Designing a nanobody against a bacterial glyoxalase family protein

The target is a bacterial glyoxalase/bleomycin resistance/dioxygenase family protein.

Target sequence: MIDVERVDYIRVPVKDIEEAKRFYGELLGLPLNPNSPDEDWVEYEAGNVTLAVMTPHTHDYEFTPLPPGTLALRVADVAEAKAKLEAAGVQVNDMWDSGLCRGAGTRDPSGNPILLHRRYAPYPDGSKP

Starting nanobody, numbered sequentially along the chain: QVQLQESGGGLVQAGGSLRLSCAASGRTFSLFSNGWFRQAPGTEREFVAAILWSGGSTYYADSVKGRFTISIDKAKNTVYLQMNSLKPEDTAVYYCAALIWDDDGFPHQYWGQGTQVTVSS

Predicted complex (target, then binder):
Amino acid sequence: MIDVERVDYIRVPVKDIEEAKRFYGELLGLPLNPNSPDEDWVEYEAGNVTLAVMTPHTHDYEFTPLPPGTLALRVADVAEAKAKLEAAGVQVNDMWDSGLCRGAGTRDPSGNPILLHRRYAPYPDGSKP
Amino acid sequence: QVQLQESGGGLVQAGGSLRLSCAASGRTFSLFSNGWFRQAPGTEREFVAAILWSGGSTYYADSVKGRFTISIDKAKNTVYLQMNSLKPEDTAVYYCAALIWDDDGFPHQYWGQGTQVTVSS
């Protein structure tokens, strides 16, 4: 058994780094990691994991968006987050409610799927999210 | 797409029982969960109960725990809500909901047309 401690980062491929900086840094409000080493690889902190935003074409990779379900980003209130994104011109799917969680799907400017997500039901051990 | 049809609503005296049914048709193999929500006039739609399609795990709003039971019949693609010990505050339109994993890779929620439940004192 290997002892995995955490997920350190997820690579998020984008077509345009300046457009992605506006989305992840400004619109989503994720803190920039000041140690990002160059202009085509920018790191944003999403609490327990780093999103490494990068342009594949400048690293000799073909662009391919993330598969669906890769990024479920916790927000305090899905309806409010949806409204703020829509006011900024971002299309967001209708909110759903499972009885445990609320969510709404959207995409970043490069087409990467993003789920706005909030669990509101207690965890099985009784703790609150 | 999934289509949902509720039935079983009506008028009942306080303390009585009703059983709501919701038949699902169409793309039912992608079902993740089914739920019941309700809305009284002048209020927001509220969660009542949900059941996970695969494992049968159930979840209830506090206001209905111990009185309502959600169940499924997979052979009929039907979800049920057994409502016992009904109170006037249970009066609402009850909506069946289905949470489906769609082709775009996101969950999407589908709704029935609603069935009226009226509990008289």

All structures and binding effects described here come from computer models, and none is an experimental measurement.

1. What happens when the starting nanobody receives A50W, L99I and Q109V? Result: predicted affinity falls sharply, and the start remains the incumbent, the best design so far. Before the change, binder Ala50 in CDR2 grazes target Ser98. In CDR3, Leu99 rests against target Trp96 and Ser98, while Gln109 touches Trp96 and hydrogen-bonds to the backbone of Asp97. Valine's side chain cannot make that bond, and tryptophan may be too large for position 50. The mutant has no reliable modelled pose, so these explanations are inferences.

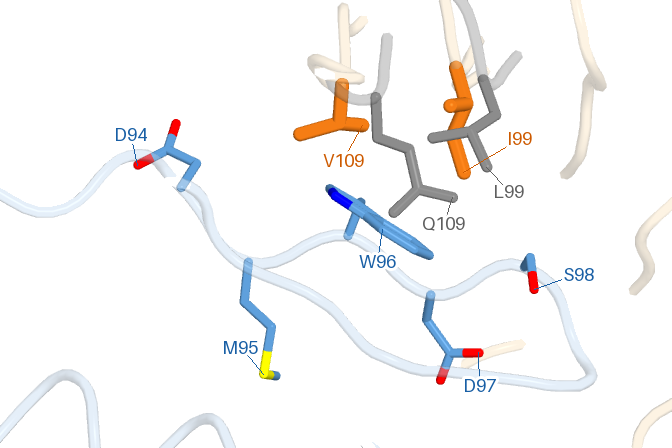
Q109V and L99I beside target Trp96, Asp97 and Ser98, with old side chains gray, new ones orange and target residues blue. Dashes in these pictures mark polar contacts in a single prediction; only those that persist from model to model count as bonds in the text.

2. How does the nanobody respond to L31I in CDR1 and P107L in CDR3? Result: predicted affinity rises, and this design becomes the incumbent. Binder position 31 has no lasting target contact with either residue. At 107, leucine takes over proline's contact with target Trp96. A flexible hydrocarbon side chain may fit the indole ring better, and removing proline frees the backbone, though L31I could also contribute indirectly.

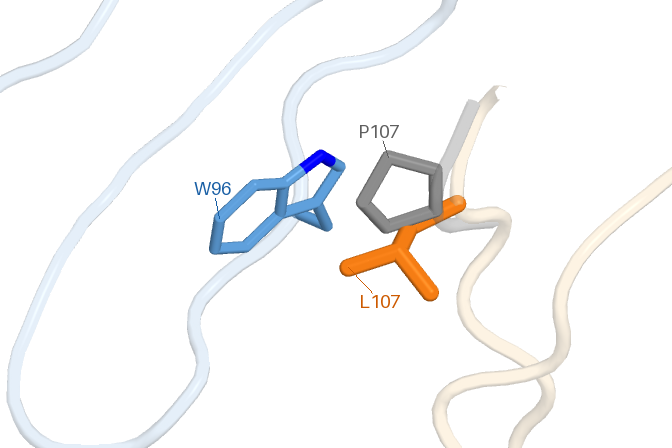
P107L next to target Trp96.

3. What do D104Y, F106W and L107R do to CDR3? Result: predicted affinity falls, so design 2 stays. In the incumbent, binder Asp104 forms a salt bridge with target Arg107, whereas the uncharged tyrosine only brushes target Pro68. Binder Phe106 lies against target Gly105, Arg107 and Pro113; tryptophan trades Arg107 for Ile114. The binder's new arginine still reaches target Trp96. Losing both contacts with the target's arginine is a plausible cost.

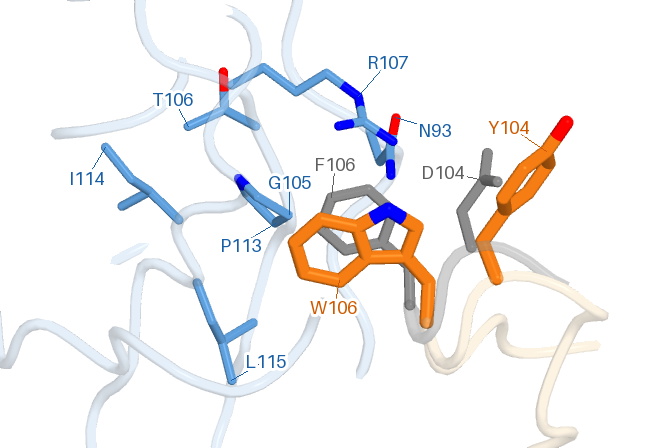
F106W and D104Y near target Gly105, Arg107, Pro113 and Ile114.

4. How does F106W fare alongside L99M and G105L, also in CDR3? Result: the incumbent holds, as predicted affinity falls. Binder Met99 keeps leucine's contacts with target Trp96 and Ser98, and Leu105 skims target Pro68 just as glycine does. Binder Trp106 retains phenylalanine's partners and adds target Thr106 and Ile114. The contacts do not explain the decline, although replacing glycine could strain the loop. Touching more of the target does not guarantee a better design.

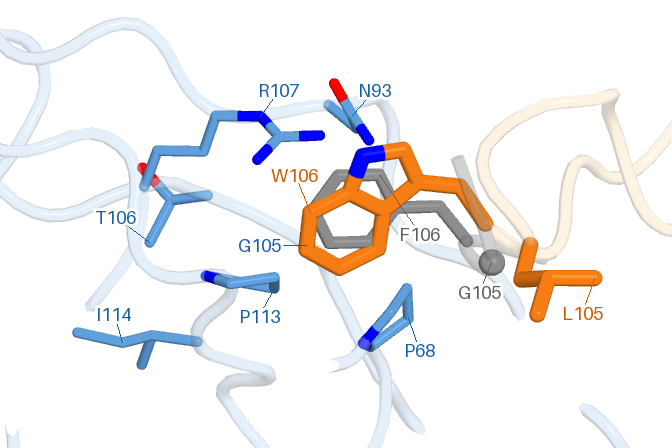
F106W and G105L with target Pro68, Thr106, Pro113 and Ile114.

5. What comes of combining N34T in CDR1, S54I in CDR2 and I100V in CDR3? Result: predicted affinity rises, and all three mutations carry forward in the new incumbent. None of these binder positions holds a steady target contact before or after, so any influence is probably indirect, perhaps through loop shape. In this design's model, binder Asp104 meets target Arg107 through a backbone hydrogen bond instead of a salt bridge, and binder Phe106 also touches target Thr106.

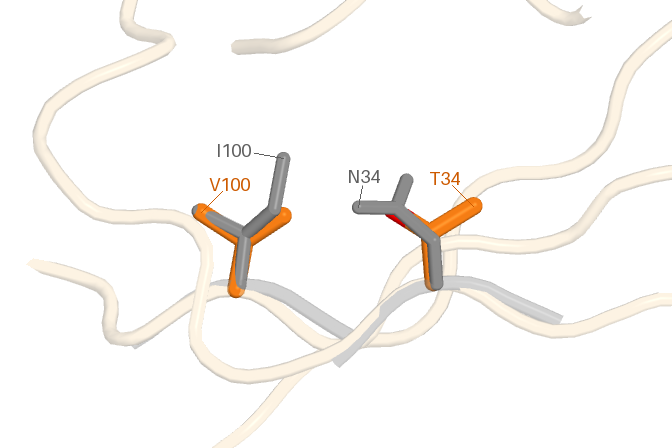
N34T and I100V, with no target residue near enough to show.

6. What is the effect of placing hydroxyl groups in CDR3 with L99S and F106Y? Result: predicted affinity falls steeply, leaving design 5 in place. No dependable pose emerges. Serine removes most of the hydrocarbon that binder Leu99 sets against target Trp96 and Ser98. Tyrosine keeps the ring of binder Phe106, but its hydroxyl needs room and a polar partner, which the patch around target Gly105 and Pro113 may not offer. Either mutation could be responsible.

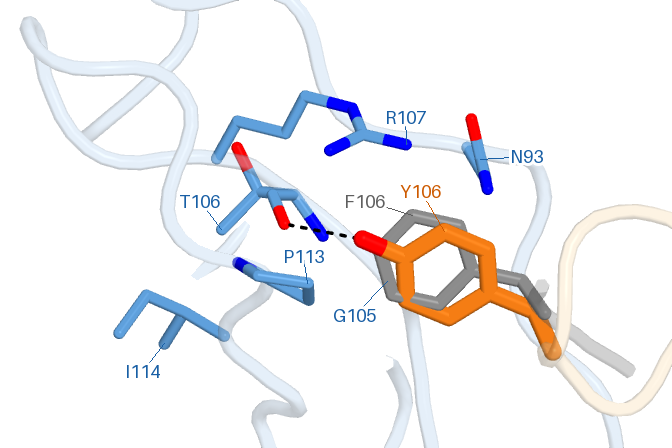
F106Y among target Gly105, Thr106, Arg107 and Pro113.

7. Where do Y59R in CDR2 and L99I and L107H in CDR3 lead? Result: predicted affinity falls, and the incumbent is kept. Binder Arg59 preserves tyrosine's contact with target Leu100, reaches Ala121 and hydrogen-bonds to the backbone of Gly99. Binder Ile99 and His107 keep their predecessors' partners, and binder Trp101 gains a contact with target Pro68. These additions leave the loss unexplained, though more polar residues may suit target Leu100 and Trp96 less well.

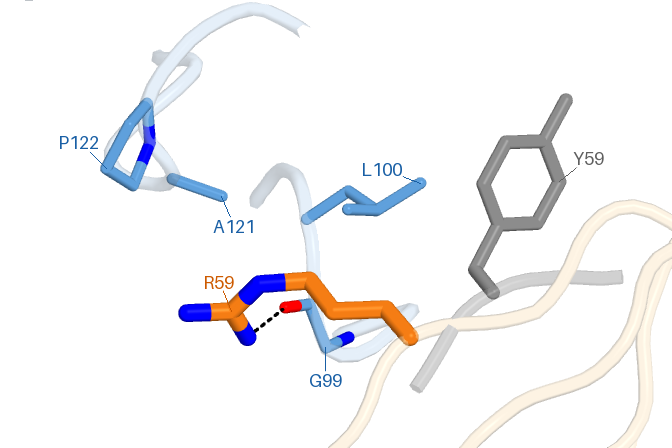
Y59R near target Gly99, Leu100 and Ala121.

8. What if three CDR3 side chains grow, through L99Y, D104E and G105A? Result: there is a large fall in predicted affinity, and design 5 remains. The model cannot place this nanobody with confidence. A rigid tyrosine ring may not fit where binder Leu99 meets target Trp96 and Ser98. Glutamate preserves the charge near target Arg107 but lengthens the side chain, and alanine restricts a flexible glycine site near target Pro68.

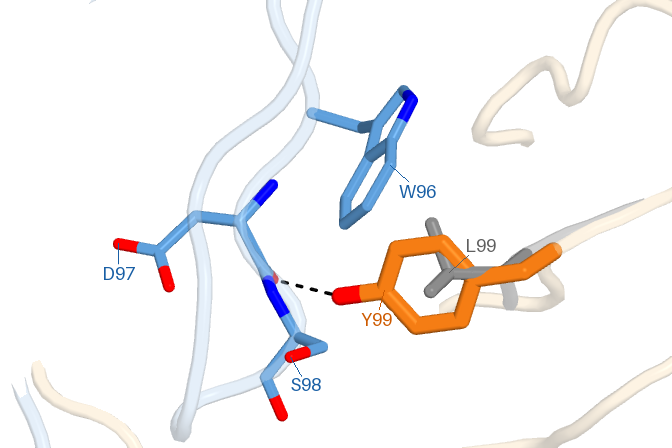
L99Y beside target Trp96, Asp97 and Ser98.

9. How does CDR3 behave with D104Q, F106N and L107F? Result: predicted affinity falls a long way, and the mutations are dropped. Binder Asn106 gives up phenylalanine's contacts with target Gly105, Thr106, Arg107 and Pro113, and merely grazes Asn93. Binder Gln104 loses the hydrogen bond to target Arg107, only brushing it and Pro68. Binder Phe107 still lies against target Trp96, so the damage probably comes from the other two sites, where a small amide is a poor stand-in for a ring at 106.

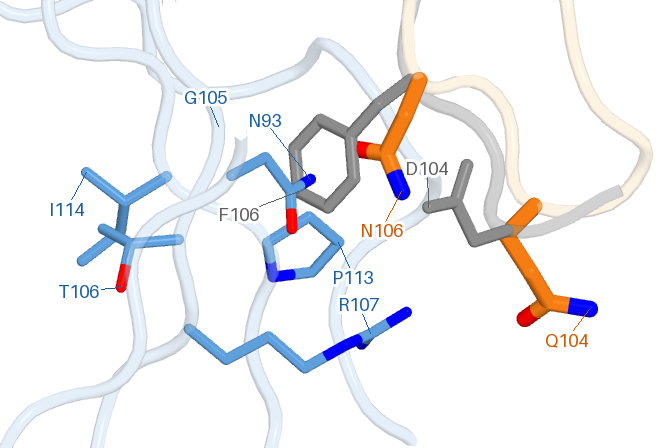
F106N and D104Q near target Asn93, Gly105, Arg107 and Pro113.

10. What follows from the CDR3 pair F106Q and Q109V? Result: predicted affinity falls heavily, and the incumbent stands. There is no trustworthy pose to inspect, but the chemistry suggests two problems. Binder position 106 loses the flat nonpolar face that covers target Gly105 and Pro113. Position 109 loses the amide suited to bonding with the backbone of target Asp97. As in design 1, Q109V has company, so its own cost is unknown.

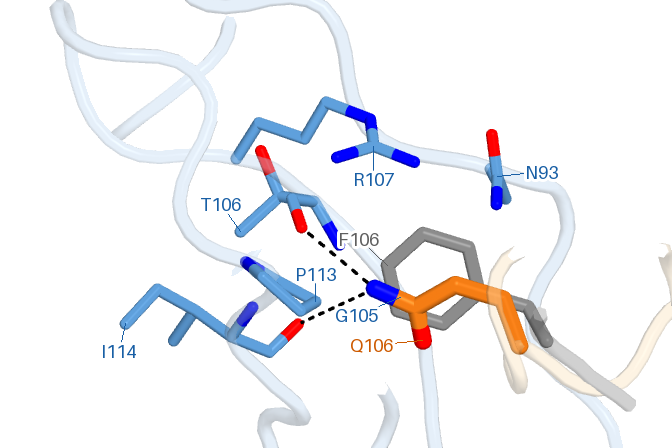
F106Q with target Gly105, Thr106, Arg107 and Pro113.

11. How do G105M, F106K and H108L affect CDR3? Result: design 5 stays ahead, with predicted affinity falling sharply. Binder Lys106 leaves the phenylalanine's patch and has only a glancing contact with target Asn93. Its positive charge may be unwelcome near target Arg107, which also loses its hydrogen bond with binder Asp104. Binder Met105 and Leu108 give up light contacts with target Pro68 and Asn93, respectively. This whole stretch of the loop appears to loosen.

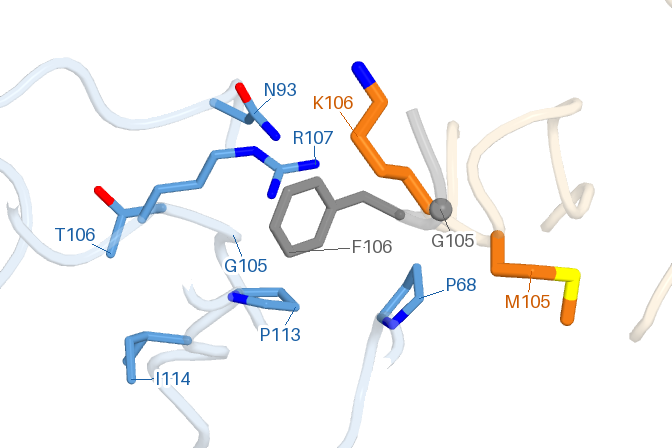
F106K and G105M near target Pro68, Asn93, Arg107 and Pro113.

12. What about two nonpolar CDR3 substitutions, L99V and F106L? Result: predicted affinity falls substantially, and neither is kept. Binder Val99, though shorter than leucine, still contacts target Trp96 and Ser98. Binder Leu106 only skims target Asn93 and Pro113, where phenylalanine covers a broad patch. This suggests that position 106 needs a ring's size and flatness as well as hydrophobicity, although the valine may share the blame.

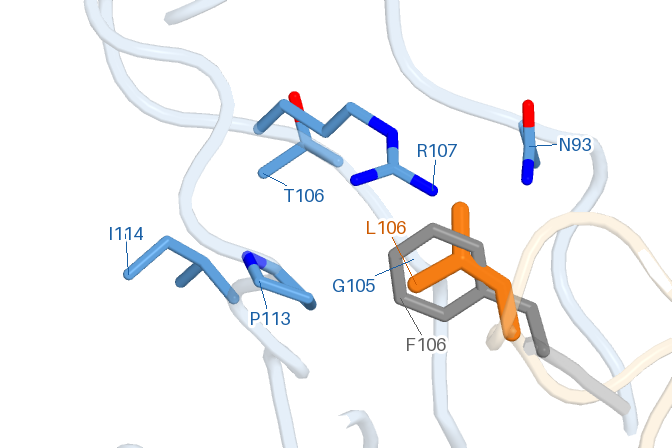
F106L beside target Asn93, Gly105 and Pro113.

13. What do F106H and H108N bring to CDR3? Result: predicted affinity again falls by a wide margin, so the incumbent is unchanged. Binder His106 stays on target Gly105 and Pro113 but loses Thr106 and Arg107, and binder Asn108 loses the faint contact with target Asn93. Binder Asp104 gains a salt bridge with target Arg107, which evidently does not compensate. Histidine's smaller, more polar ring seems a weak substitute for phenylalanine.

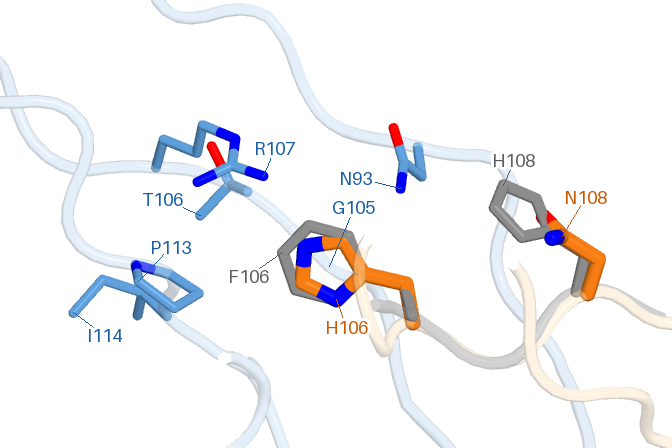
F106H and H108N with target Asn93, Gly105, Arg107 and Pro113.

14. How does a more acidic CDR3, with L99E, D104E and H108D, perform? Result: predicted affinity falls steeply, and the design is set aside without a credible pose. Glutamate at binder position 99 would put a charge where leucine meets target Trp96, not far from the acidic Asp97. That is a likely liability, but the longer acid near target Arg107 and the new one near target Asn93 cannot be judged separately.

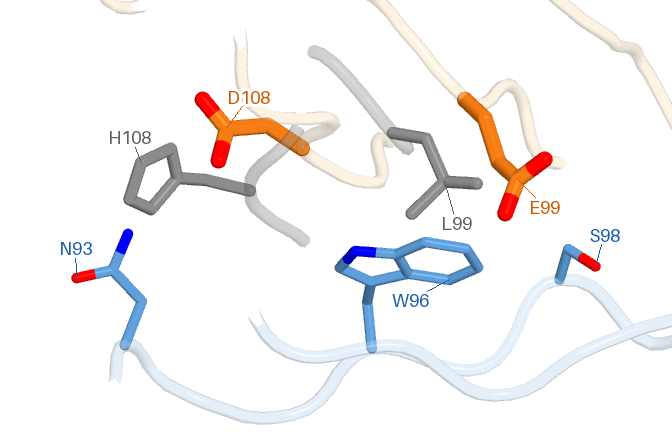
L99E and H108D near target Asn93, Trp96 and Ser98.

15. What happens with Y59G in CDR2 plus L99Y and D104S in CDR3? Result: the fall in predicted affinity is large, and design 5 continues. The binding mode is again uncertain. Glycine removes the binder ring that rests on target Leu100, and serine removes the negative charge near target Arg107. As in design 8, tyrosine at binder position 99 may crowd target Trp96 and Ser98.

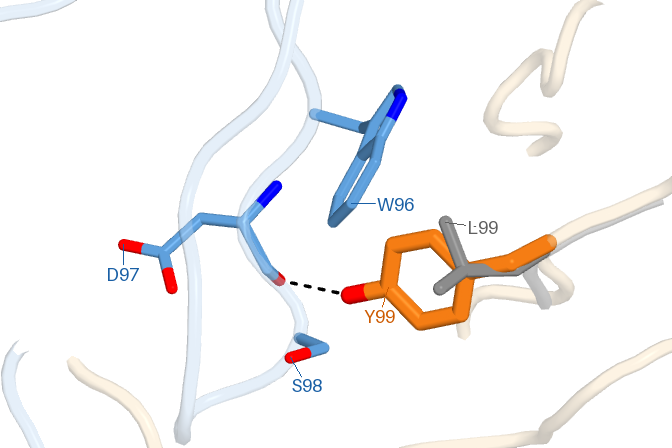
L99Y alongside target Trp96, Asp97 and Ser98.

16. What is the effect of S57P in CDR2 together with H108E in CDR3? Result: predicted affinity is about level, and the incumbent keeps its place. Binder position 57 has no steady target contact either way, and Glu108 drops histidine's light touch on target Asn93. Binder Asp104 also loses its hydrogen bond to target Arg107, and binder Phe106 its contacts with target Thr106 and Arg107. These contacts may be individually modest, or the proline may offset their loss.

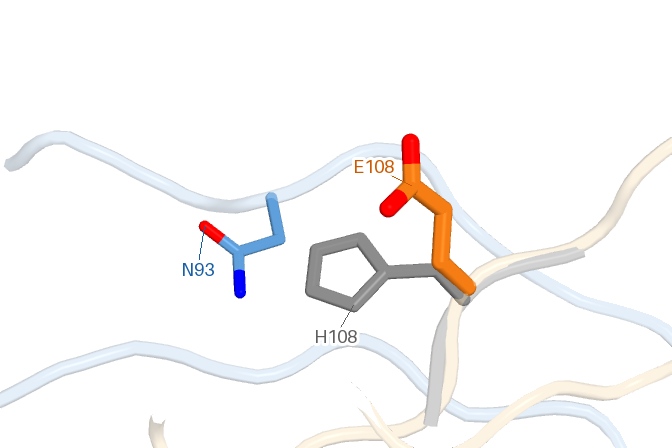
H108E next to target Asn93.

17. How does S57P fare with F29D and F32H in CDR1? Result: predicted affinity rises, making this design the incumbent. None of the three binder positions contacts the target steadily, before or after. Elsewhere, binder Asp104 exchanges its backbone hydrogen bond to target Arg107 for a salt bridge, and binder Phe106 lets go of target Thr106. The mutations may reposition the loops to favor that charge pair, but no single one can take the credit.

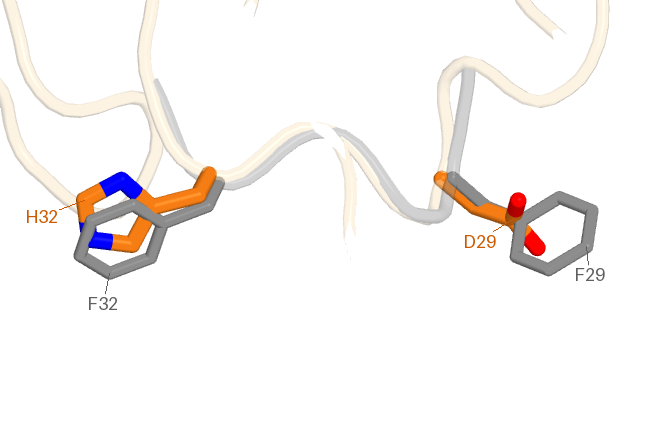
F29D and F32H, with no target residue close enough to be drawn.

18. What do Y59N in CDR2 and D104G and F106L in CDR3 do? Result: predicted affinity falls sharply, and design 17 stays. Binder Asn59 still touches target Leu100. Binder Gly104 cannot form the salt bridge and only grazes target Arg107 and Pro68. Binder Leu106 keeps target Gly105 and Pro113 but loses Arg107. As in design 3, weakening both contacts with that arginine is a plausible cause.

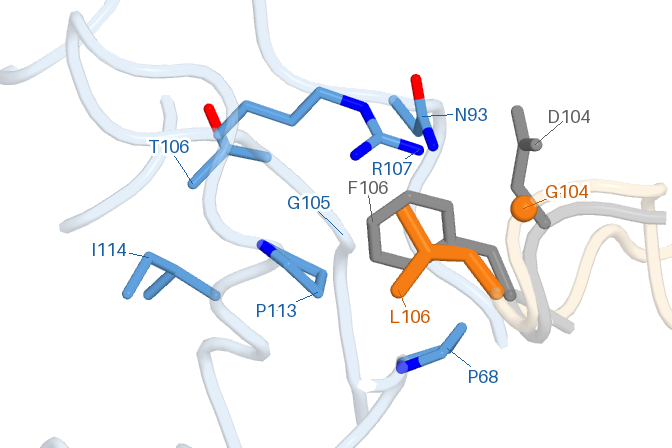
F106L and D104G near target Pro68, Gly105, Arg107 and Pro113.

Design 17 is the best overall, with a confidently modelled interface and a predicted affinity far above the start. It carries F29D, L31I, F32H, N34T, S54I, S57P, I100V and P107L.

Final sequence: QVQLQESGGGLVQAGGSLRLSCAASGRTDSIHSTGWFRQAPGTEREFVAAILWIGGPTYYADSVKGRFTISIDKAKNTVYLQMNSLKPEDTAVYYCAALVWDDDGFLHQYWGQGTQVTVSS

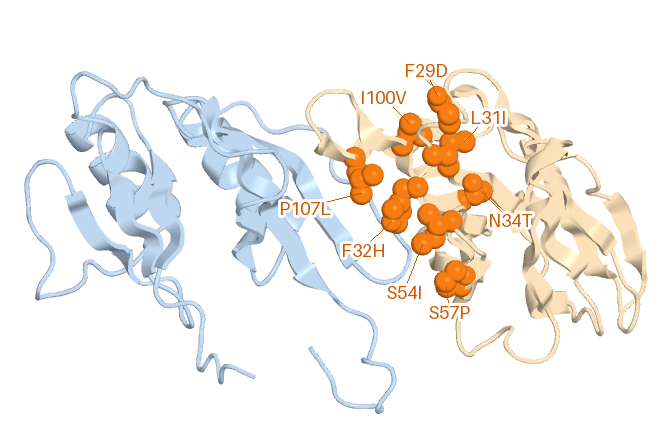
The final complex, with the target pale blue, the binder pale orange and side chains that differ from the start as orange spheres.

The predictions favor a binder whose CDR3 covers two target patches. At the first, around target Trp96, they favor leucines at binder positions 99 and 107, plus Gln109 to hydrogen-bond with the backbone of target Asp97. At the second, they favor binder Phe106 against target Gly105, Arg107 and Pro113, with Asp104 offering a negative charge to that arginine. Aromatic binder residues complete the interface: framework Phe37 and Phe47 on target Asp97 and Gly99, and CDR2 Tyr59 on target Leu100. Binder His108, next to target Asn93, seems more negotiable.

The models argue against replacing binder Leu99, Asp104 or Phe106, even conservatively. Every design that does so loses predicted affinity, though always with several mutations at once. Extra contacts alone are a poor guide, and seven of the eight retained mutations lie at positions with no steady target contact. The favored approach is to preserve the central side chains, keep a nonpolar residue at binder position 107, and vary the loop positions around them.